A proline in the first turn of a helix marked the binding site on the target, a DNA-binding protein from Actinomycetes. The binder was an 87-residue helical miniprotein. All structures and outcomes described here were computed, and none was measured.

Target sequence: MTEDRAAVPPSDLTPRIGKVATRELAHHGYTRYEDLTRATAKELLAIHGVGPTSIRILGEELAERGSGFREG

Starting binder sequence: SAAERREFRELEAAARILRRKILHALSPANPPASIQELLDYIEDVYVLHEWLAKARNRTSNPRYKRTYRGYMRELEGLLRRLKRAAA

Predicted structure:
């Protein structure tokens, strides 16, 4: 493992959000769908590379898993 | 309703955050955004514009309708600027 990979584990999030969103979310501790349930959409939108497109995609994936972002 | 107020606050926050990011990317004081970054913002504007339009159509609250329309118009202006920058 490289230093970057050892410090930030691989992401389970869909590749549909792109490499930038995947990397930035991983840097903030979001690599699994259950991690996303601890964050609001607003908090995630503040992350560089994470925009409404990523939120739509991740929200759909969470809903399919019976879950959602943290409310409020 | 509580759900409607939460939706309004969330969409308002999303619009303000996206505007700030786009204005920063388009500012002449900053290094030029890459073409890919500009294309990503264009897609984000389309997604948020659609969310705002749907929320506008669902609400009977005239203040919310007016606010959603205002954000939609602002996003339309930003979209034109993004497209010029990406051309």
């Amino acid at each position: 493992m490289t230093e970057d990979r050892a410090a930030v584990p691989p992401s389970d999030l869909t590749p549909r959000i792109g490499k930038v969103a995947t990397r930035e979310l991983a840097h903030h501790g979001y690599t699994r769908y259950e991690d996303l349930t601890r964050a609001t959409a607003k908090e995630l939108l503040a992350i560089h590379g994470v925009g409404p497109t990523s939120i739509r995609i991740l929200g759909e994936e969470l809903a399919e898993r019976g879950s959602g972002f943290r409310e409020g | 309703s509580a759900a409607e107020r939460r939706e309004f606050r969330e969409l308002e926050a999303a619009a303000r955050i996206l505007r700030r990011k786009i204005l920063h990317a388009l500012s002449p004081a900053n290094p030029p955004a890459s073409i890919q970054e500009l294309l990503d913002y264009i897609e984000d504007v389309y997604v948020l514009h659609e969310w705002l339009a749907k929320a506008r159509n669902r609400t009977s609250n005239p203040r919310y309708k007016r606010t959603y329309r205002g954000y939609m118009r602002e996003l339309e202006g930003l979209l034109r600027r993004l497209k010029r920058a990406a051309a």

In the starting model, the binder surrounded target P52 with L18 from helix 1 and D44, V47, L48 and W51 from helix 2. Helix 1 also lay along target K42 and L45 and reached the loop that follows them. Each mutant was built on, and compared with, the best design so far, termed the baseline. All substitutions refer to the binder.

The first mutant, L39K, replaced a helix 2 leucine that had no stable contact with the target. Introduced into the baseline, it produced a loss in predicted binding. The complex could not be modelled with confidence. Interface contacts did not explain this, although a charge in place of leucine may have disturbed the binder's own packing.

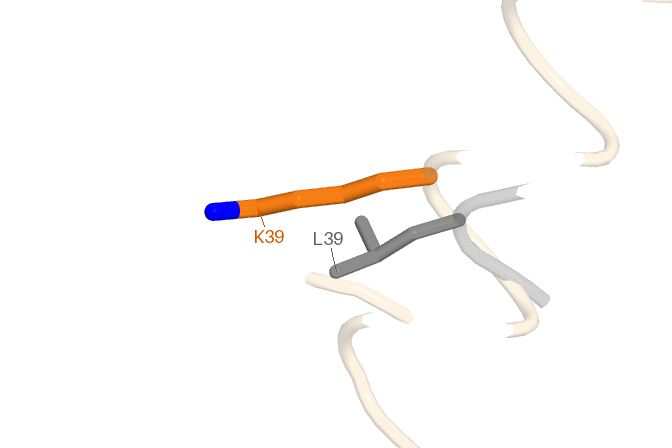
Binder substitution L39K, with no target residue near enough to draw; in all close-ups the old side chain is gray, the new one orange and target residues blue. Each close-up shows one of several predicted models, with close polar atoms joined by dashes; the discussion ignores those that don't recur across predictions.

L18V+D44G altered a leucine that touched target P52 and an aspartate that lay against target G51 and P52 while hydrogen-bonding to the backbone and side chain of T53. For this mutant, the predicted affinity declined. No reliable binding mode emerged. Glycine cannot supply the carboxylate's hydrogen bonds and valine has less reach than leucine, so either could have been responsible.

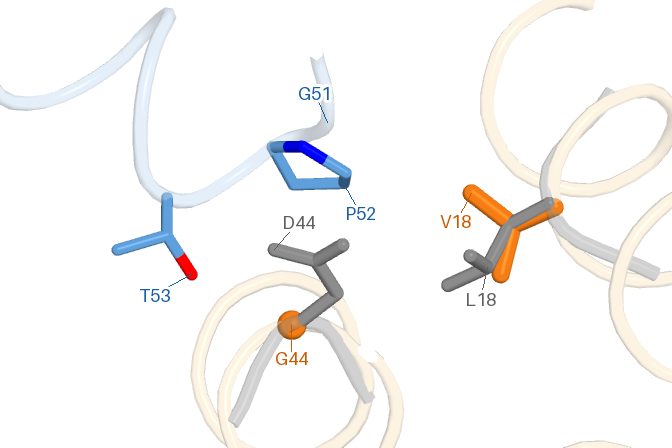
L18V+D44G superposed on the baseline pose, with target G51, P52 and T53.

R16E reversed the charge of a helix 1 residue that made no persistent target contact. Predicted binding moved downward. The binder's placement became uncertain, for reasons the contacts did not reveal.

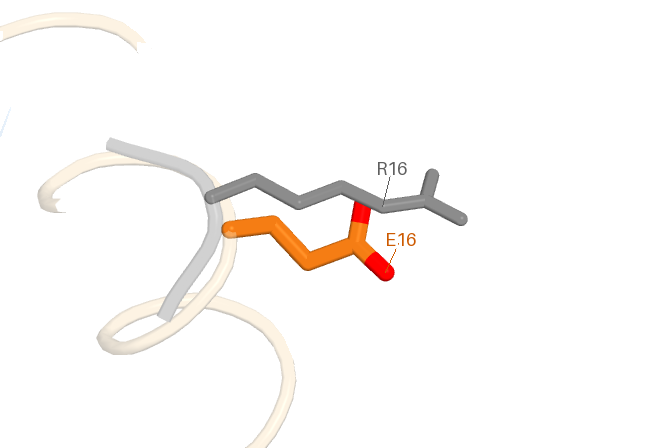
R16E, with no target residue within drawing range.

W51M exchanged the helix 2 tryptophan that covered target P52, I55 and R56. Introducing it lowered computed binding. The model gave no dependable arrangement of the two chains, suggesting that this version of the interface relied on the broad indole ring.

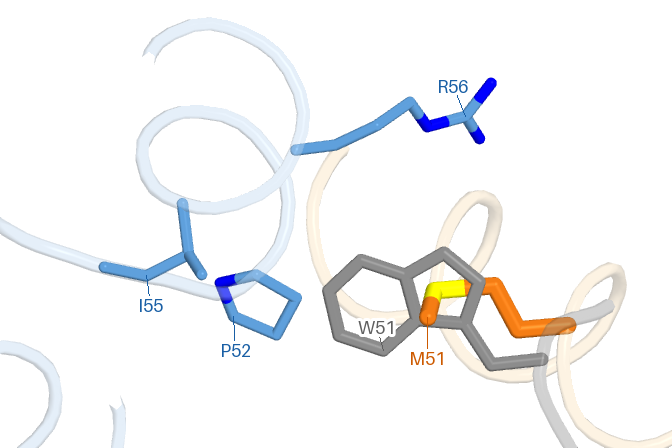
W51M beside target P52, I55 and R56.

A13T+D44S changed the alanine resting against target K42 and the aspartate bonded to target T53. Our model estimated that the pair greatly diminished binding. The docking was unresolved. Serine is shorter than aspartate and uncharged, while branched threonine suits a helix less well than alanine, but their effects could not be separated.

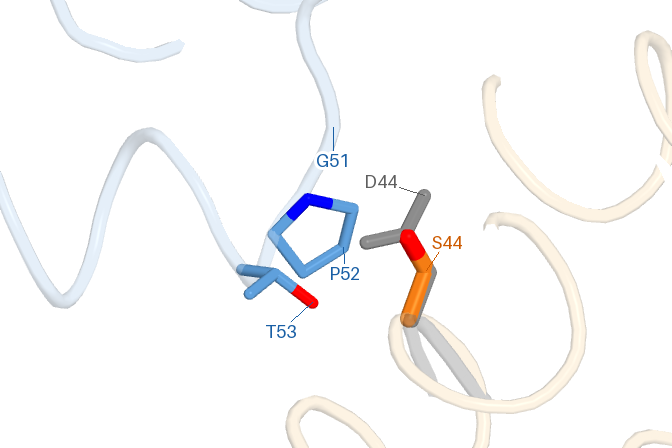
D44S from A13T+D44S, overlaid on the baseline pose with target G51, P52 and T53.

K21M replaced the helix 1 lysine that hydrogen-bonded to the backbone of target L45, I47 and V50. Placed in the baseline, it produced a loss in modelled binding. No trustworthy pose remained. Methionine approaches lysine in length but lacks its ammonium group, which probably served to gather the carbonyl oxygens exposed where the target helix opens into a loop.

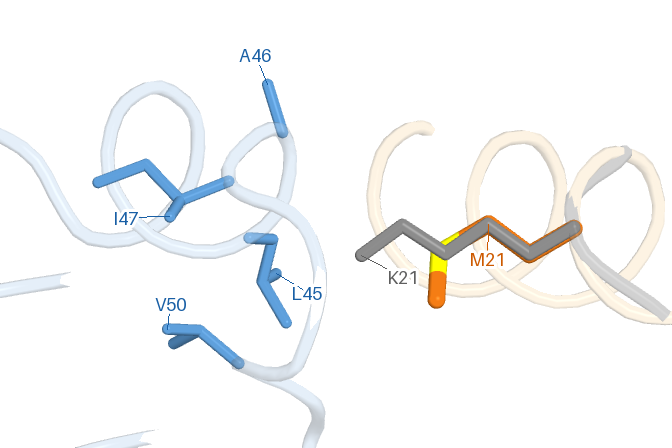
K21M superposed on the baseline pose, with target L45, A46, I47 and V50.

Y46K+V47T changed adjacent residues of helix 2: a tyrosine with no lasting target contact and a valine that touched target P52 and R56. For this mutant, the predicted affinity improved greatly, and it became the baseline. Binder T47 kept the valine's contacts and also met target T53, forming a hydrogen bond with it. Binder E43 exchanged its packing against T53 for a backbone hydrogen bond, while K46 stayed clear of the target. Threonine plausibly suited this spot because it adds a hydroxyl to a valine-like shape, although a contribution from Y46K could not be excluded.

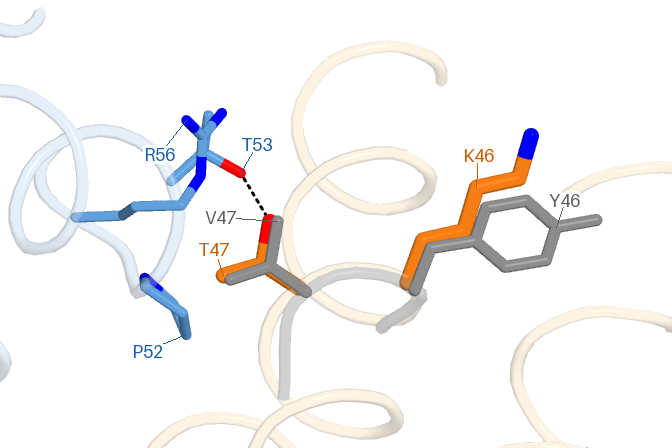
Y46K+V47T with target P52, T53 and R56.

L48I substituted an isomer for a leucine in contact with target P52. The direction of predicted binding was sharply downward. The complex was no longer well defined. Because size and hydrophobicity were conserved, the likely cause was shape, since isoleucine branches closer to the backbone and may have fitted poorly beside the proline.

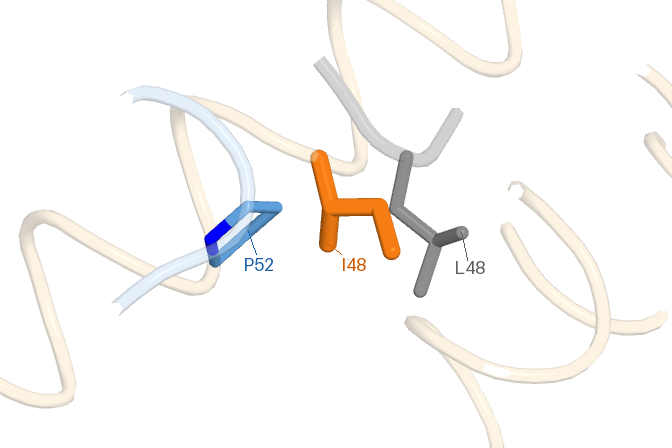
L48I next to target P52.

R6K+L18M involved an arginine that, having formed a salt bridge with target E71 at the start, now only grazed it, and the leucine next to target P52. Introducing the pair lowered expected binding. Binder K6 brushed target E71 and G72, and M18 still reached P52, but binder T47 lost its packing against target T53 and R56. Two conservative substitutions thus seemed to loosen helix 2 indirectly, though neither could be singled out.

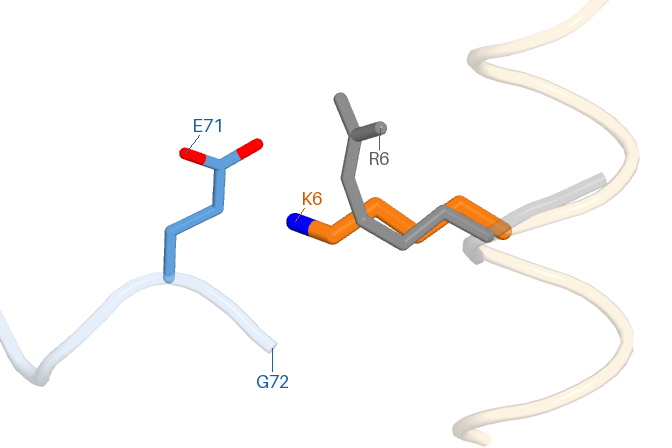
R6K from R6K+L18M, with target E71 and G72.

L78F enlarged a helix 3 residue that had no regular contact with the target. Our model estimated that it boosted binding, and it was carried forward alongside Y46K+V47T. F78 did not engage the target either, and binder L18 ceased to touch target P52. The contacts therefore offered no explanation, although altered packing among the binder's helices was a possibility.

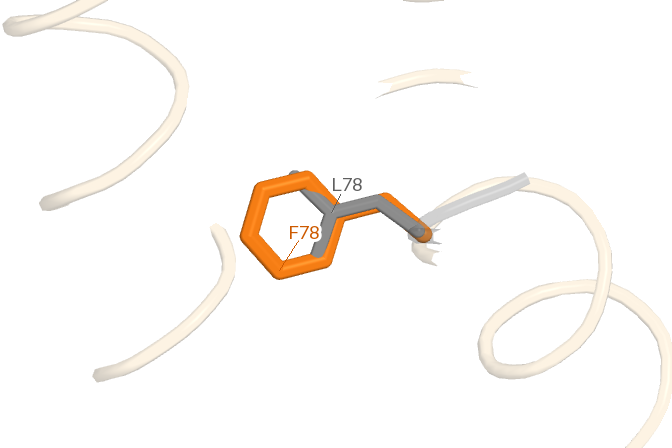
L78F, with no target residue close enough to be shown.

W51M was then tested on this newer baseline, where the tryptophan still lay across target P52, I55 and R56. It produced essentially no net change in predicted binding, and the baseline was kept. M51 made no consistent target contact, but salt bridges appeared from binder E50 to target R56 and from binder R6 to target E71, and binder E43 again leaned on target T53. These may have compensated for the missing ring. The contrast with the earlier W51M mutant suggested that the tryptophan mattered less once the design carried Y46K+V47T+L78F.

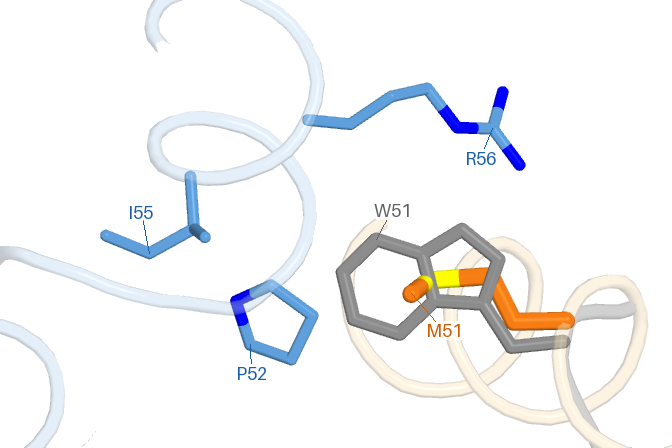
W51M in the later baseline, with target P52, I55 and R56.

I17G+E37T altered the helix 1 isoleucine that rested on target L45 and a helix 2 glutamate in marginal contact with target H48. For this mutant, the computed affinity declined steeply. The binder could not be positioned reliably. Loss of the hydrophobic side chain was the more obvious suspect, but the pair alone could not establish that.

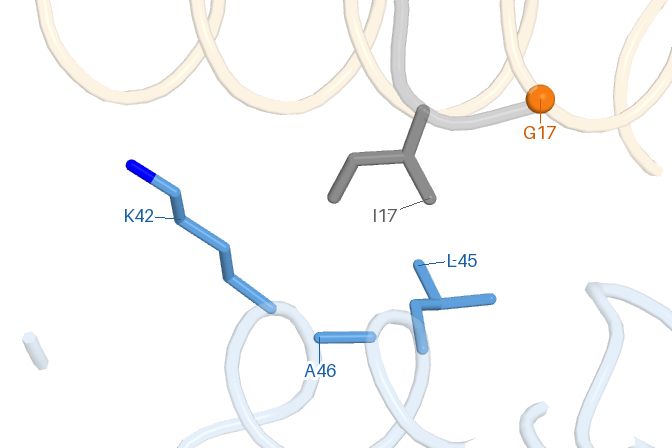
I17G from I17G+E37T, with target K42, L45 and A46.

I17G was next made alone, again removing the side chain that met target L45. Predicted binding went far downward. The pose was once more uncertain, so E37T was not needed for a large loss. Glycine presumably left L45 without a nonpolar partner, and its flexibility may also have weakened helix 1.

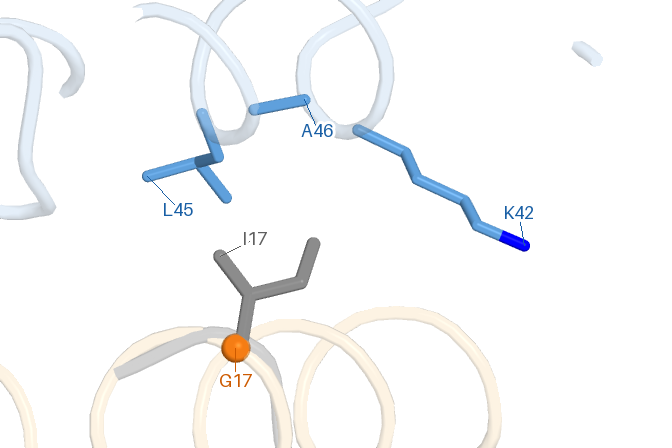
I17G laid over the baseline pose, with target K42, L45 and A46.

R6E+L48M changed the arginine at the fringe of target E71 and the leucine against target P52. Introducing both lowered modelled binding. Binder E6 had no sustained contact, as might be expected of an acid near another acid. M48 kept the contact with P52, and binder L18 regained its own. Flexible methionine appeared to be accommodated more readily than isoleucine at position 48, but the loss could not be assigned to either substitution.

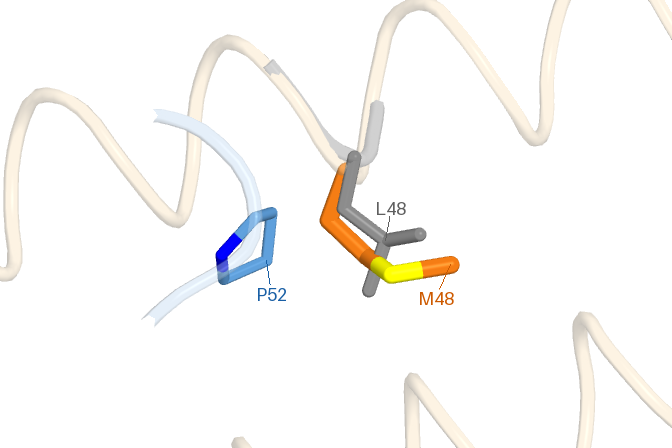
L48M from R6E+L48M, beside target P52.

E43Q+D44E modified two acids facing target T53. Binder E43 bonded to it through the backbone, while D44 made both backbone and side-chain hydrogen bonds with it and lay against target G51 and P52. Our model estimated that the pair severely diminished binding. No credible complex was obtained. Glutamine should be able to keep a backbone bond, so the extra methylene of E44 was the likelier cause, displacing the carboxylate from the start of the target helix. Loss of the charge at position 43 may also have contributed.

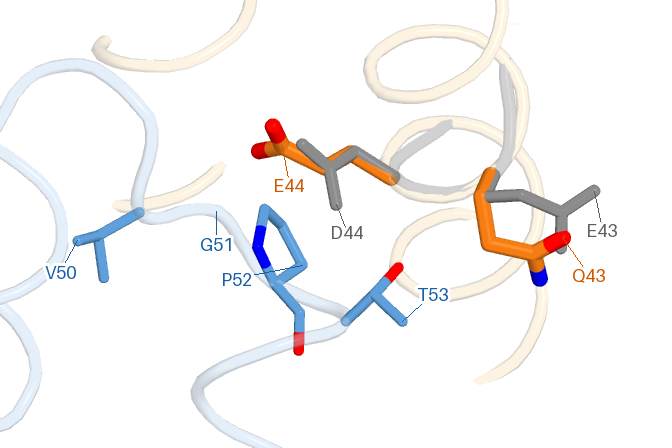
E43Q+D44E superposed on the baseline pose, with target V50, G51, P52 and T53.

R6H+D44H placed histidine at both the peripheral contact with target E71 and the closely bonded position at target G51, P52 and T53. Introduced into the baseline, it produced a large loss in predicted binding. The binding geometry was left undetermined. The free amide groups at the start of a helix favor a small anion, and a bulky, mostly neutral imidazole was probably a poor replacement, though R6H was not tested separately.

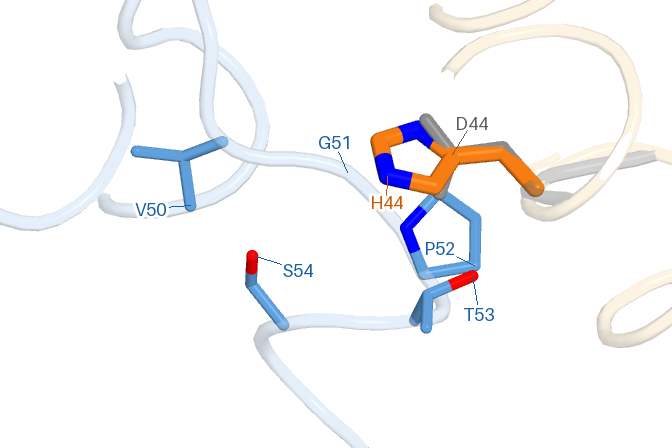
D44H from R6H+D44H, overlaid on the baseline pose with target V50, G51, P52, T53 and S54.

T47S removed a methyl group from the threonine that touched target P52, T53 and R56 and hydrogen-bonded to T53. For this mutant, the expected affinity fell sharply. The model did not settle on a convincing pose. A hydroxyl alone was evidently insufficient, and the methyl, which the original valine also provided, probably filled space against the target and helped to orient the hydrogen bond.

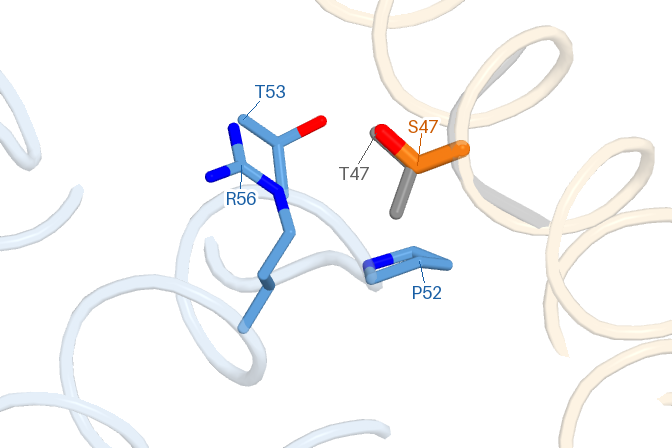
T47S superposed on the baseline pose, with target P52, T53 and R56.

D44T+T47Y replaced two residues whose side chains both touched target P52 and hydrogen-bonded to target T53. Predicted binding shifted strongly downward. The chains had no well-supported arrangement. Threonine lacks the charge and reach of aspartate, and tyrosine was probably too large for position 47, so either might have disrupted the bonding around T53.

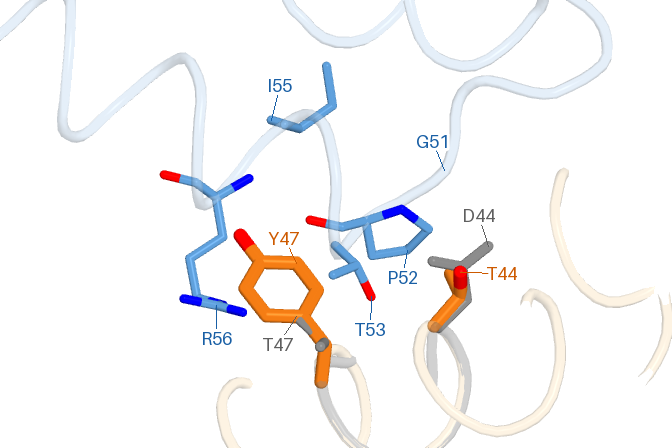
D44T+T47Y laid over the baseline pose, with target G51, P52, T53, I55 and R56.

The best design overall was Y46K+V47T+L78F, which was predicted to bind far better than the starting design and had a confidently modelled interface.

Its sequence was: SAAERREFRELEAAARILRRKILHALSPANPPASIQELLDYIEDVKTLHEWLAKARNRTSNPRYKRTYRGYMRELEGFLRRLKRAAA

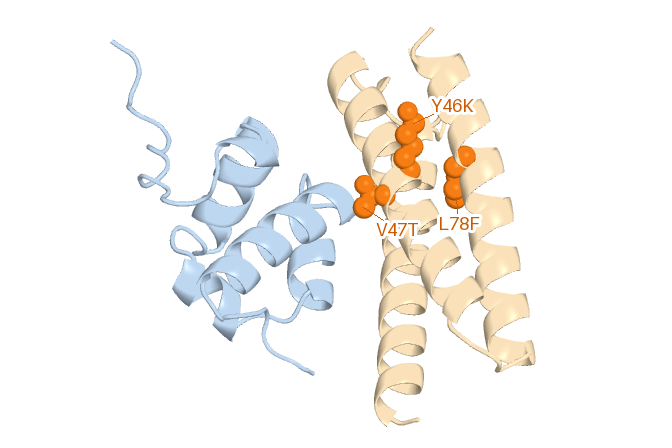
The whole final complex, with the target pale blue, the binder pale orange and the side chains that differ from the start as orange spheres.

Taken together, the predictions favored a close fit around target P52 and precise hydrogen bonding to T53. On binder helix 2, this meant aspartate at 44, a small branched residue with both methyl and hydroxyl at 47, and leucine at 48, supported by the backbone of E43. Every replacement of D44 lowered predicted binding, although each came with a second substitution. Tryptophan at 51 covered target P52, I55 and R56, but could give way to methionine in the improved background. On helix 1, the predictions favored a hydrophobic side chain at 17 against target L45 and lysine at 21 for the backbone of L45, I47 and V50, with alanine retained at 13 beside target K42. Away from the interface, they favored phenylalanine at 78, and lysine at 46 as part of the pair with T47. The substitutions to avoid were glycine at 17, methionine at 21, serine at 47 and isoleucine at 48, along with the charge changes R16E and L39K, which were predicted to cost binding at positions that had no stable contact with the target.